A patch of protein that mixes charged and greasy side chains poses an awkward problem for a binder. Burying nonpolar surface is favorable, but any charge buried along with it gives up water and needs a new partner. The site here, on a glyoxalase/bleomycin resistance/extradiol dioxygenase family protein from Calditrichota, was such a patch, with a phenylalanine set among arginines and acidic residues.

The target sequence: MMVLIDEVLETCLYVNDIDVAEEFYSRLLNAAAYSRQGERHVFFRVGKTMLLLFNPDETGKPGSVPAHGARGPGHVAFTVSHARIDFWHARLRELDIEIEQEHDWPSGGKSIYFRDPFNNSLELATKDTWP

The starting design, an 87-residue minibinder: NEPMSIVAQINATIGFLLLDMSSRAPEYNAALDRVEEELERVGPDAPEESLAIVRRFLEEEGYVLSAEERALLDRIERLVAEHRREQ

Predicted complex (target, then binder):
């Protein structure tokens, strides 16, 4: 069967403070924001994919694109190599981020779970989590 | 809270060294990408091979370590020596 969609272009999380989000994600990703619009959003490039941080109080308003927004914790996983797992354990501690859970998948994949300041569930995962 | 094993400490410290190099000297990023691939190939349970991979990069590229990077490399070498004694 021909694949009609190539890949996921972007993913998003909802946050209620764009300044706090920019600070947290720039430190986590070791990267400056790709772009920002006031209190509405801040975007980061992560490899080939975009991570979009939106304030639903702003994105729910009428605008040039359809409104959207969600409340409550979202979830995103970032790919890291196996060689980087021990580094990330140490780096998360350096960033003063508590590790919530570590998981070994049947595939041999590994995951590290933690939270952003908005209680979104973040994950660092190796590619072989999905063989 | 369990302390990191010596092997995990070696792997983590290598990660910090590579991060500093990539930030300070981005002209080496293509070679550093190859180091990452080699480290992934040997896996997290091969600290002596991992150190050898880093040393080879430094020698082949003629990379000049900063004081901070030298301290990280010195720490890696001490941890590898400690690990060897416990084998």
């Amino acid at each position: 069967m021909m694949v009609l969609i190539d890949e996921v272009l972007e993913t998003c999380l909802y946050v209620n403070d764009i300044d706090v989000a920019e600070e947290f994600y720039s430190r986590l990703l070791n990267a400056a924001a790709y772009s920002r619009q006031g209190e509405r959003h801040v975007f980061f490039r992560v490899g080939k994919t975009m991570l979009l941080l939106f304030n639903p109080d702003e994105t729910g308003k009428p605008g040039s694109v359809p409104a959207h927004g969600a409340r409550g914790p979202g979830h995103v996983a970032f790919t890291v190599s196996h060689a980087r797992i021990d580094f990330w354990h140490a780096r998360l501690r350096e960033l003063d981020i508590e590790i919530e859970q570590e998981h070994d998948w049947p595939s041999g994949g590994k995951s590290i779970y933690f939270r952003d300041p908005f209680n979104n569930s973040l994950e660092l995962a190796t590619k072989d989590t999905w063989p | 809270n369990e302390p990191m094993s010596i092997v995990a400490q070696i792997n983590a410290t290598i990660g910090f060294l590579l991060l500093d190099m990539s930030s300070r000297a981005p002209e080496y990023n293509a070679a550093l990408d190859r180091v990452e691939e080699e480290l992934e190939r040997v896996g997290p349970d091969a600290p002596e091979e991992s150190l050898a991979i880093v040393r080879r990069f430094l020698e082949e590229e003629g990379y000049v370590l900063s004081a901070e990077e030298r301290a990280l490399l010195d720490r890696i070498e001490r941890l590898v020596a400690e690990h060897r004694r416990e084998q």

All structures and outcomes here were computed, so every statement about binding is a prediction and not a measurement.

At the start, the binder's first helix lay against a target helix, with A8 and N11 at the target's D86, F16 across F87, A90, R91 and E94, and L19 on F87. The binder's second helix met a target loop, where E36 formed a salt bridge with R84 and E40 hydrogen-bonded to the backbone of H82 and A83. Each round applied one or more swaps to the baseline, the best design up to that point.

The first round, L19M, was predicted to stabilize the complex. Leucine had touched only the target's F87, while methionine reached N30 and R91 as well. Its longer, flexible chain probably suited this spread-out surface, enough to outweigh a lost hydrogen bond from the binder's G15 backbone to R84. M19 joined the baseline.

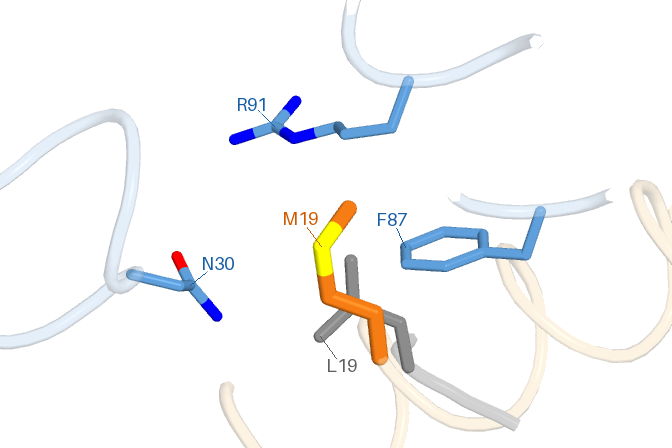
L19M beside the target's N30, F87 and R91, with the old side chain in gray, the new one in orange and target residues in blue. Dashes in these pictures mark polar contacts in a single prediction; the text counts only contacts that most of the models share.

With M19E, the modelled interaction got weaker. Glutamate kept contact with F87 and formed a salt bridge with R91, but it left N30, as did the hydrogen bond from the binder's S23. The new ion pair apparently could not pay for putting a charge against an aromatic ring. Methionine stayed.

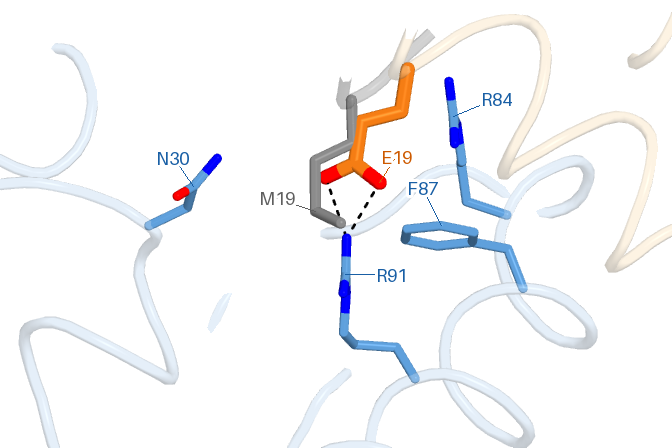
M19E, shown with the target's N30, R84, F87 and R91.

The pair A8Y/A12N was predicted to destabilize the complex severely. Both alanines had rested against the target's D86, and the variant could not be placed on the target with confidence. Crowding is a plausible cause, though neither swap could be singled out, and both were dropped.

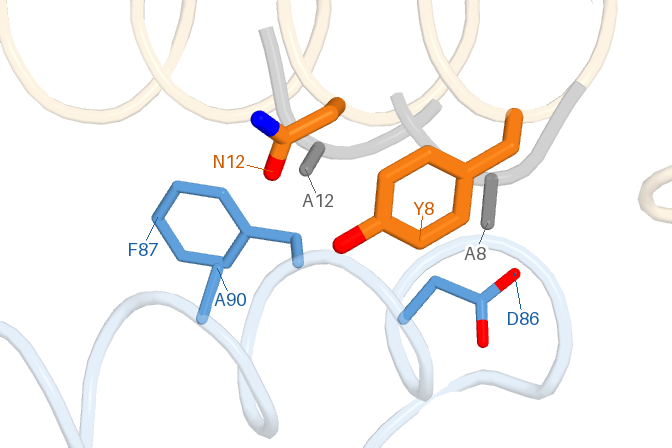
A8Y/A12N near the target's D86, F87 and A90.

Next came A12H/F16Y, and the modelled interaction became much weaker. Histidine left the target's D86 for F87 and a hydrogen bond to E94, while tyrosine added hydrogen bonds to R91 and E94. Meanwhile the binder's A8 and N11 lost their hold on D86, suggesting that this end of the helix had been displaced. The pair was discarded.

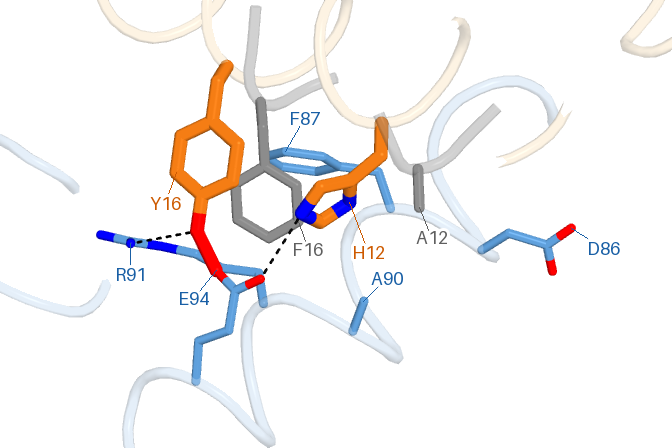
A12H/F16Y among the target's D86, F87, A90, R91 and E94.

F16G brought a large predicted loss of stability. The phenyl ring had spanned the target's F87, A90, R91 and E94, whereas glycine only grazed F87, and the binder's M19 lost contact with R91 too. Removing the ring presumably left a hole in the interface, and glycine also tends to loosen a helix. F16 was retained.

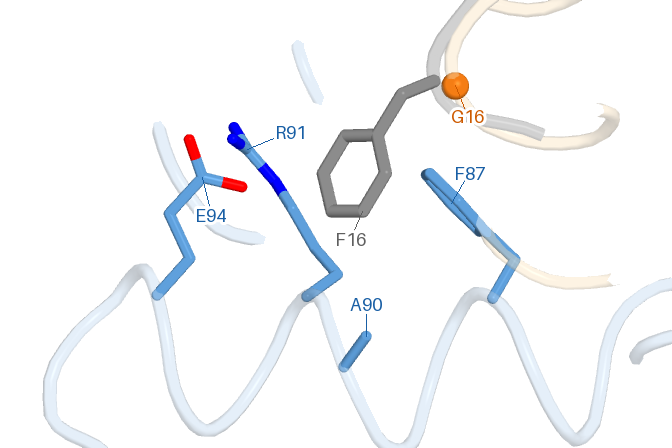
F16G opposite the target's F87, A90, R91 and E94.

A12K, too, made the modelled interaction far weaker. A lysine near the target's D86 might look like a ready-made salt bridge, but it merely lay against D86, F87 and A90. The binder's N11 lost its hydrogen bond and packing with D86, and F16 lost touch with E94. The space seemed too tight for a long side chain, and the alanine remained.

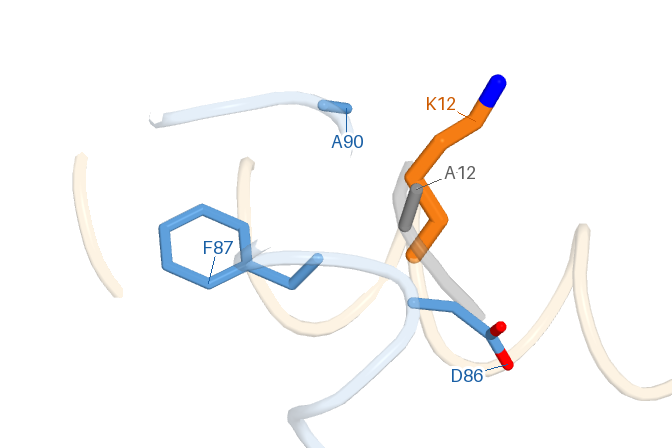
A12K with the target's D86, F87 and A90.

The following round combined F16Y/L39Q and was predicted to stabilize the complex. Tyrosine kept the ring against the target's F87, R91 and E94, adding hydrogen bonds to E94 and the backbone of A90 and R91. On the second helix, leucine had hardly reached A83 and R84, but glutamine hydrogen-bonded to R84. The binder's E36 also gained a hydrogen bond to S81. Both swaps were carried forward, although this round alone could not divide the credit.

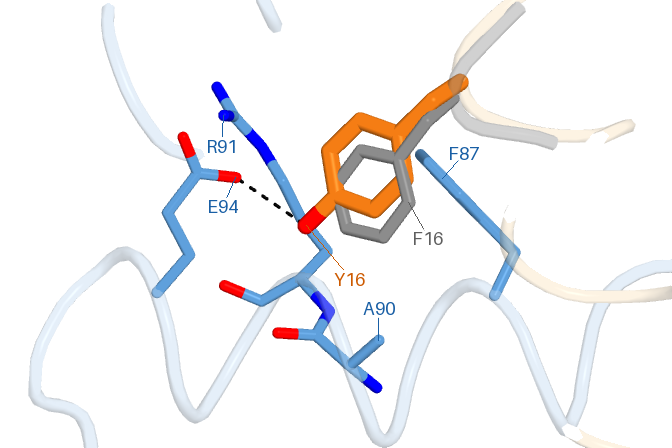
The F16Y swap of this pair, with the target's F87, A90, R91 and E94.

Reversing one of them with Y16F left the modelled interaction essentially unchanged. The hydroxyl's hydrogen bonds disappeared, while the ring still covered the target's F87, A90, R91 and E94. This pointed to Q39 as the main source of the previous gain. The hydroxyl's bonds may simply have replaced equally good ones to water. The baseline kept Y16.

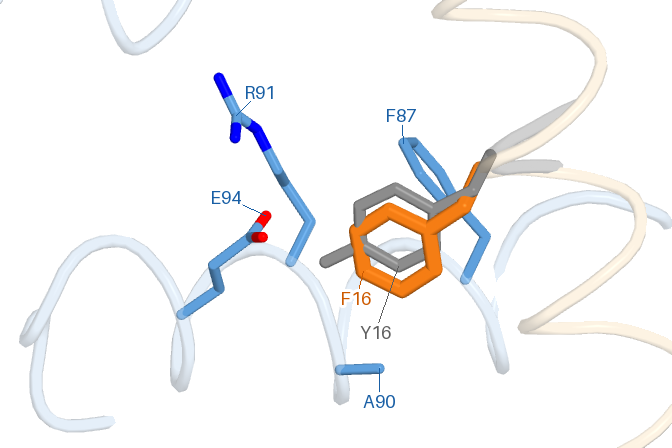
Y16F against the target's F87, A90, R91 and E94.

E86Q, on the binder's fourth helix, made no appreciable difference to predicted stability. Neither glutamate nor glutamine had any lasting contact with the target, so there was little for the change in charge to act on. The swap was not adopted.

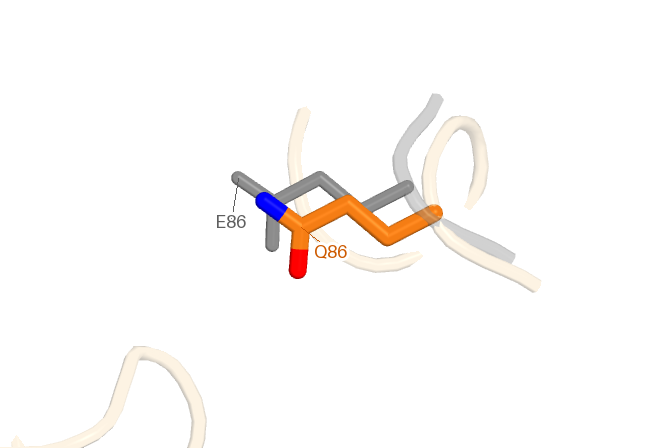
E86Q on the binder, with no target residue close enough to be drawn.

Under M19T, the modelled interaction weakened sharply. Methionine had lain across the target's N30, F87 and R91, but threonine only brushed the first two. The binder's E36 also lost its salt bridge and packing with R84. A short, branched side chain probably lacked the reach for this surface, and M19 stayed.

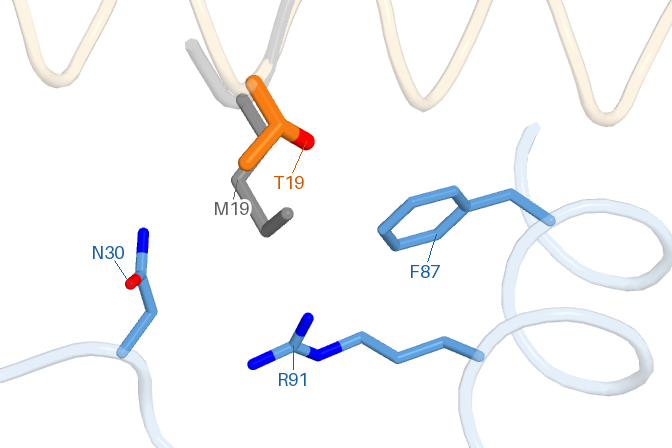
M19T facing the target's N30, F87 and R91.

Y16L/E40L was predicted to destabilize the complex greatly. L16 touched only the target's F87, giving up R91 and E94. L40 still rested on H82, but with no carboxylate it could not hydrogen-bond to the backbone of H82 and A83. The salt bridge from the binder's E36 to R84 went as well. Either swap could have done the damage, and neither was kept.

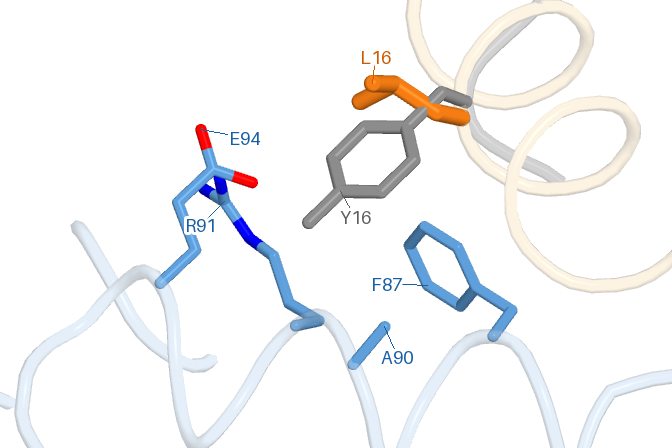
The Y16L swap of this pair, with the target's F87, A90, R91 and E94.

With L18D, the modelled interaction got stronger. Leucine had made only glancing contact with the target's R84, while aspartate formed a salt bridge with it. The binder's E36 gave up its own salt bridge to that arginine and gained packing on S81, and A12 settled against D86. Unlike M19E, this swap added a charge where there was little packing to sacrifice, which may explain the difference. D18 entered the baseline.

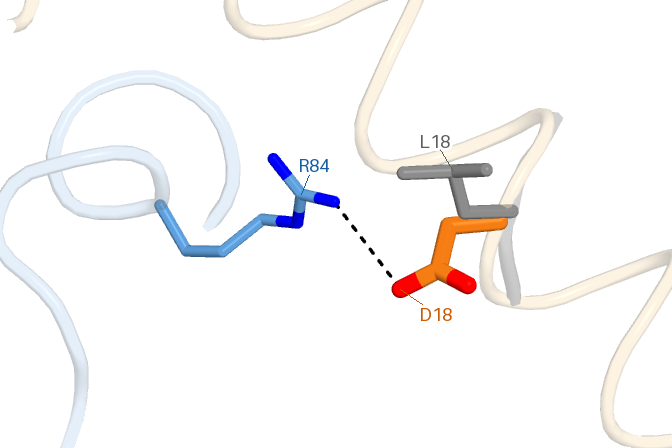
L18D next to the target's R84.

A steep drop in predicted stability followed E36D/Q39L. The shorter aspartate formed a salt bridge with the target's R84 but lost glutamate's hydrogen bond and packing at S81. Leucine gave up glutamine's hydrogen bond to R84 and again scarcely met the loop. The result fitted the earlier evidence for Q39, though E36D may have contributed. Both original residues stayed.

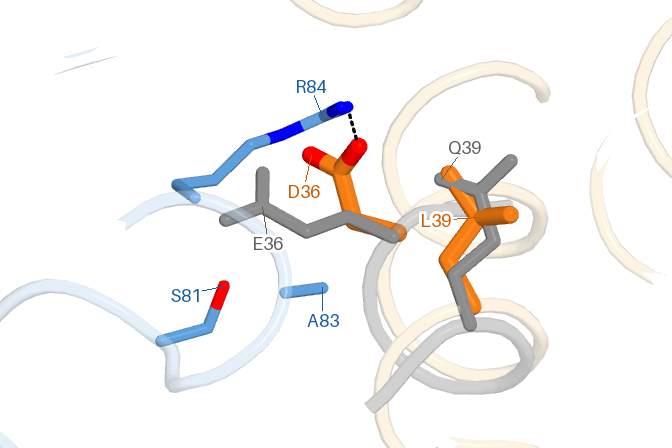
E36D/Q39L by the target's S81, A83 and R84.

A12L left the modelled interaction far weaker. Leucine rested on the target's F87 in place of D86, and the binder's M4 and A8 came away from D86 while N11 lost its hydrogen bond there. Since an uncharged side chain disturbed the same region as lysine had, size looked like the shared problem. A12 was kept.

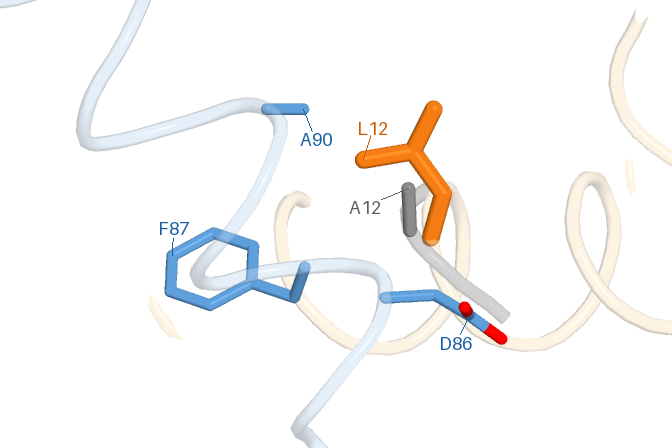
A12L alongside the target's D86, F87 and A90.

The round with A8I/G15L was predicted to destabilize the complex heavily. The binder's A8 had sat on the target's D86, with G15 just skimming R84 and F87, and the variant yielded no reliable bound arrangement. Larger side chains may have held the helices apart, but their separate effects were unknown. The pair was set aside.

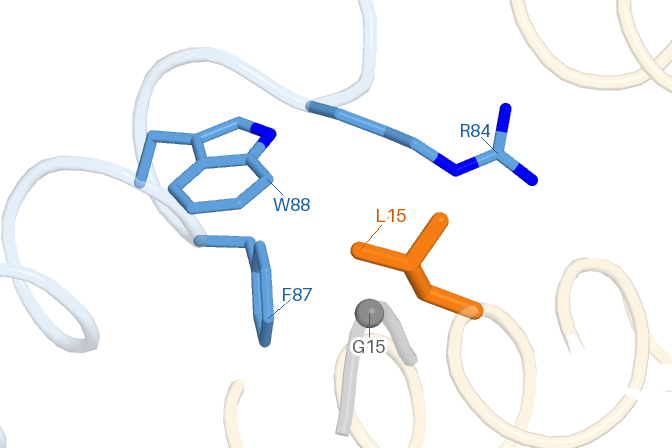
The G15L swap of this pair, with the target's R84, F87 and W88.

For M19W, the modelled interaction was much weaker. Tryptophan touched the same target residues as methionine, N30, F87 and R91, so the contacts did not explain the loss. Perhaps the rigid ring fitted less comfortably than a flexible chain. The baseline held.

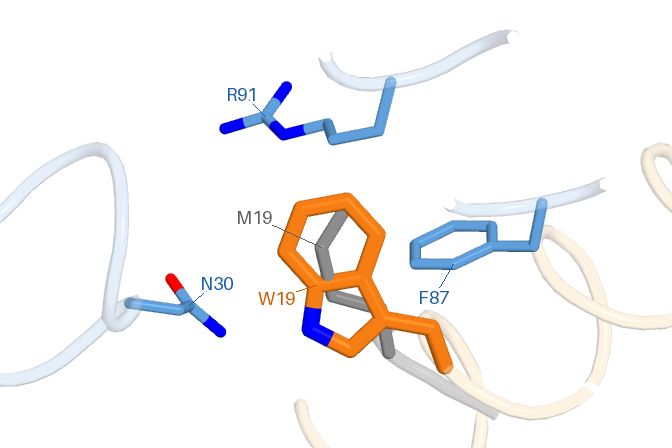
M19W with the target's N30, F87 and R91.

A12P/E40G carried a large predicted destabilization, and no trustworthy placement on the target emerged. Proline, replacing an alanine that touched the target's D86, could have distorted the first helix. Glycine removed the side chain that had engaged S81, H82 and A83. Either explanation was plausible, and both swaps were dropped.

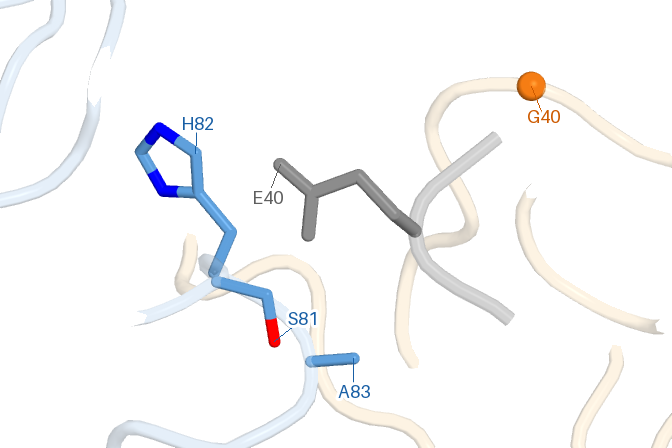
The E40G swap, with the variant laid onto the earlier design's pose by the target's S81, H82 and A83.

With Y16Q/M19N, the modelled interaction fell off drastically, and the binder's position became uncertain. Tyrosine and methionine had together covered the target's F87 and R91. Smaller, polar amides probably could not supply that nonpolar cover, though the two were not tested separately. Neither was adopted.

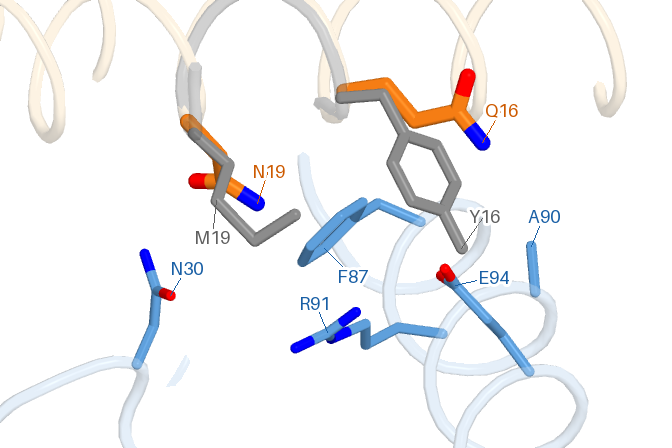
Y16Q/M19N, laid onto the earlier design's pose with the target's N30, F87, A90, R91 and E94.

The best design overall was the baseline reached with L18D, carrying F16Y/L18D/L19M/L39Q. Its interface was modelled with confidence, and its predicted interaction was far stronger than that of the starting design.

The final sequence: NEPMSIVAQINATIGYLDMDMSSRAPEYNAALDRVEEEQERVGPDAPEESLAIVRRFLEEEGYVLSAEERALLDRIERLVAEHRREQ

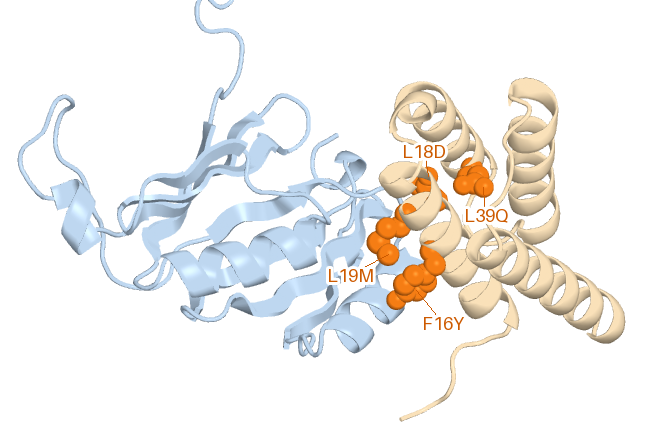
The whole final complex, with the target in pale blue, the binder in pale orange and side chains that differ from the start as orange spheres.

Taken together, the predictions favored nonpolar cover over the target's F87 and R91, supplied by binder positions 16 and 19. Position 16 called for an aromatic ring, with phenylalanine and tyrosine about equal. Position 19 did best with methionine, ahead of leucine, while charged, short or very bulky replacements were predicted to weaken binding.

Along the target's loop, the predictions favored polar partners: aspartate at binder position 18 and glutamine at 39 for R84. E36 reached S81 and E40 bonded to the backbone of H82 and A83. Both glutamates looked worth keeping, although they were only ever changed alongside other residues.

Near the target's D86, the models favored a close approach, with alanine at binder position 12 and N11 free to hydrogen-bond. Small residues at 8 and 15 also looked prudent, on the less direct evidence of paired swaps. The things to avoid were bulk on this tight face of the helix, and trading away good packing for a new salt bridge or hydrogen bond.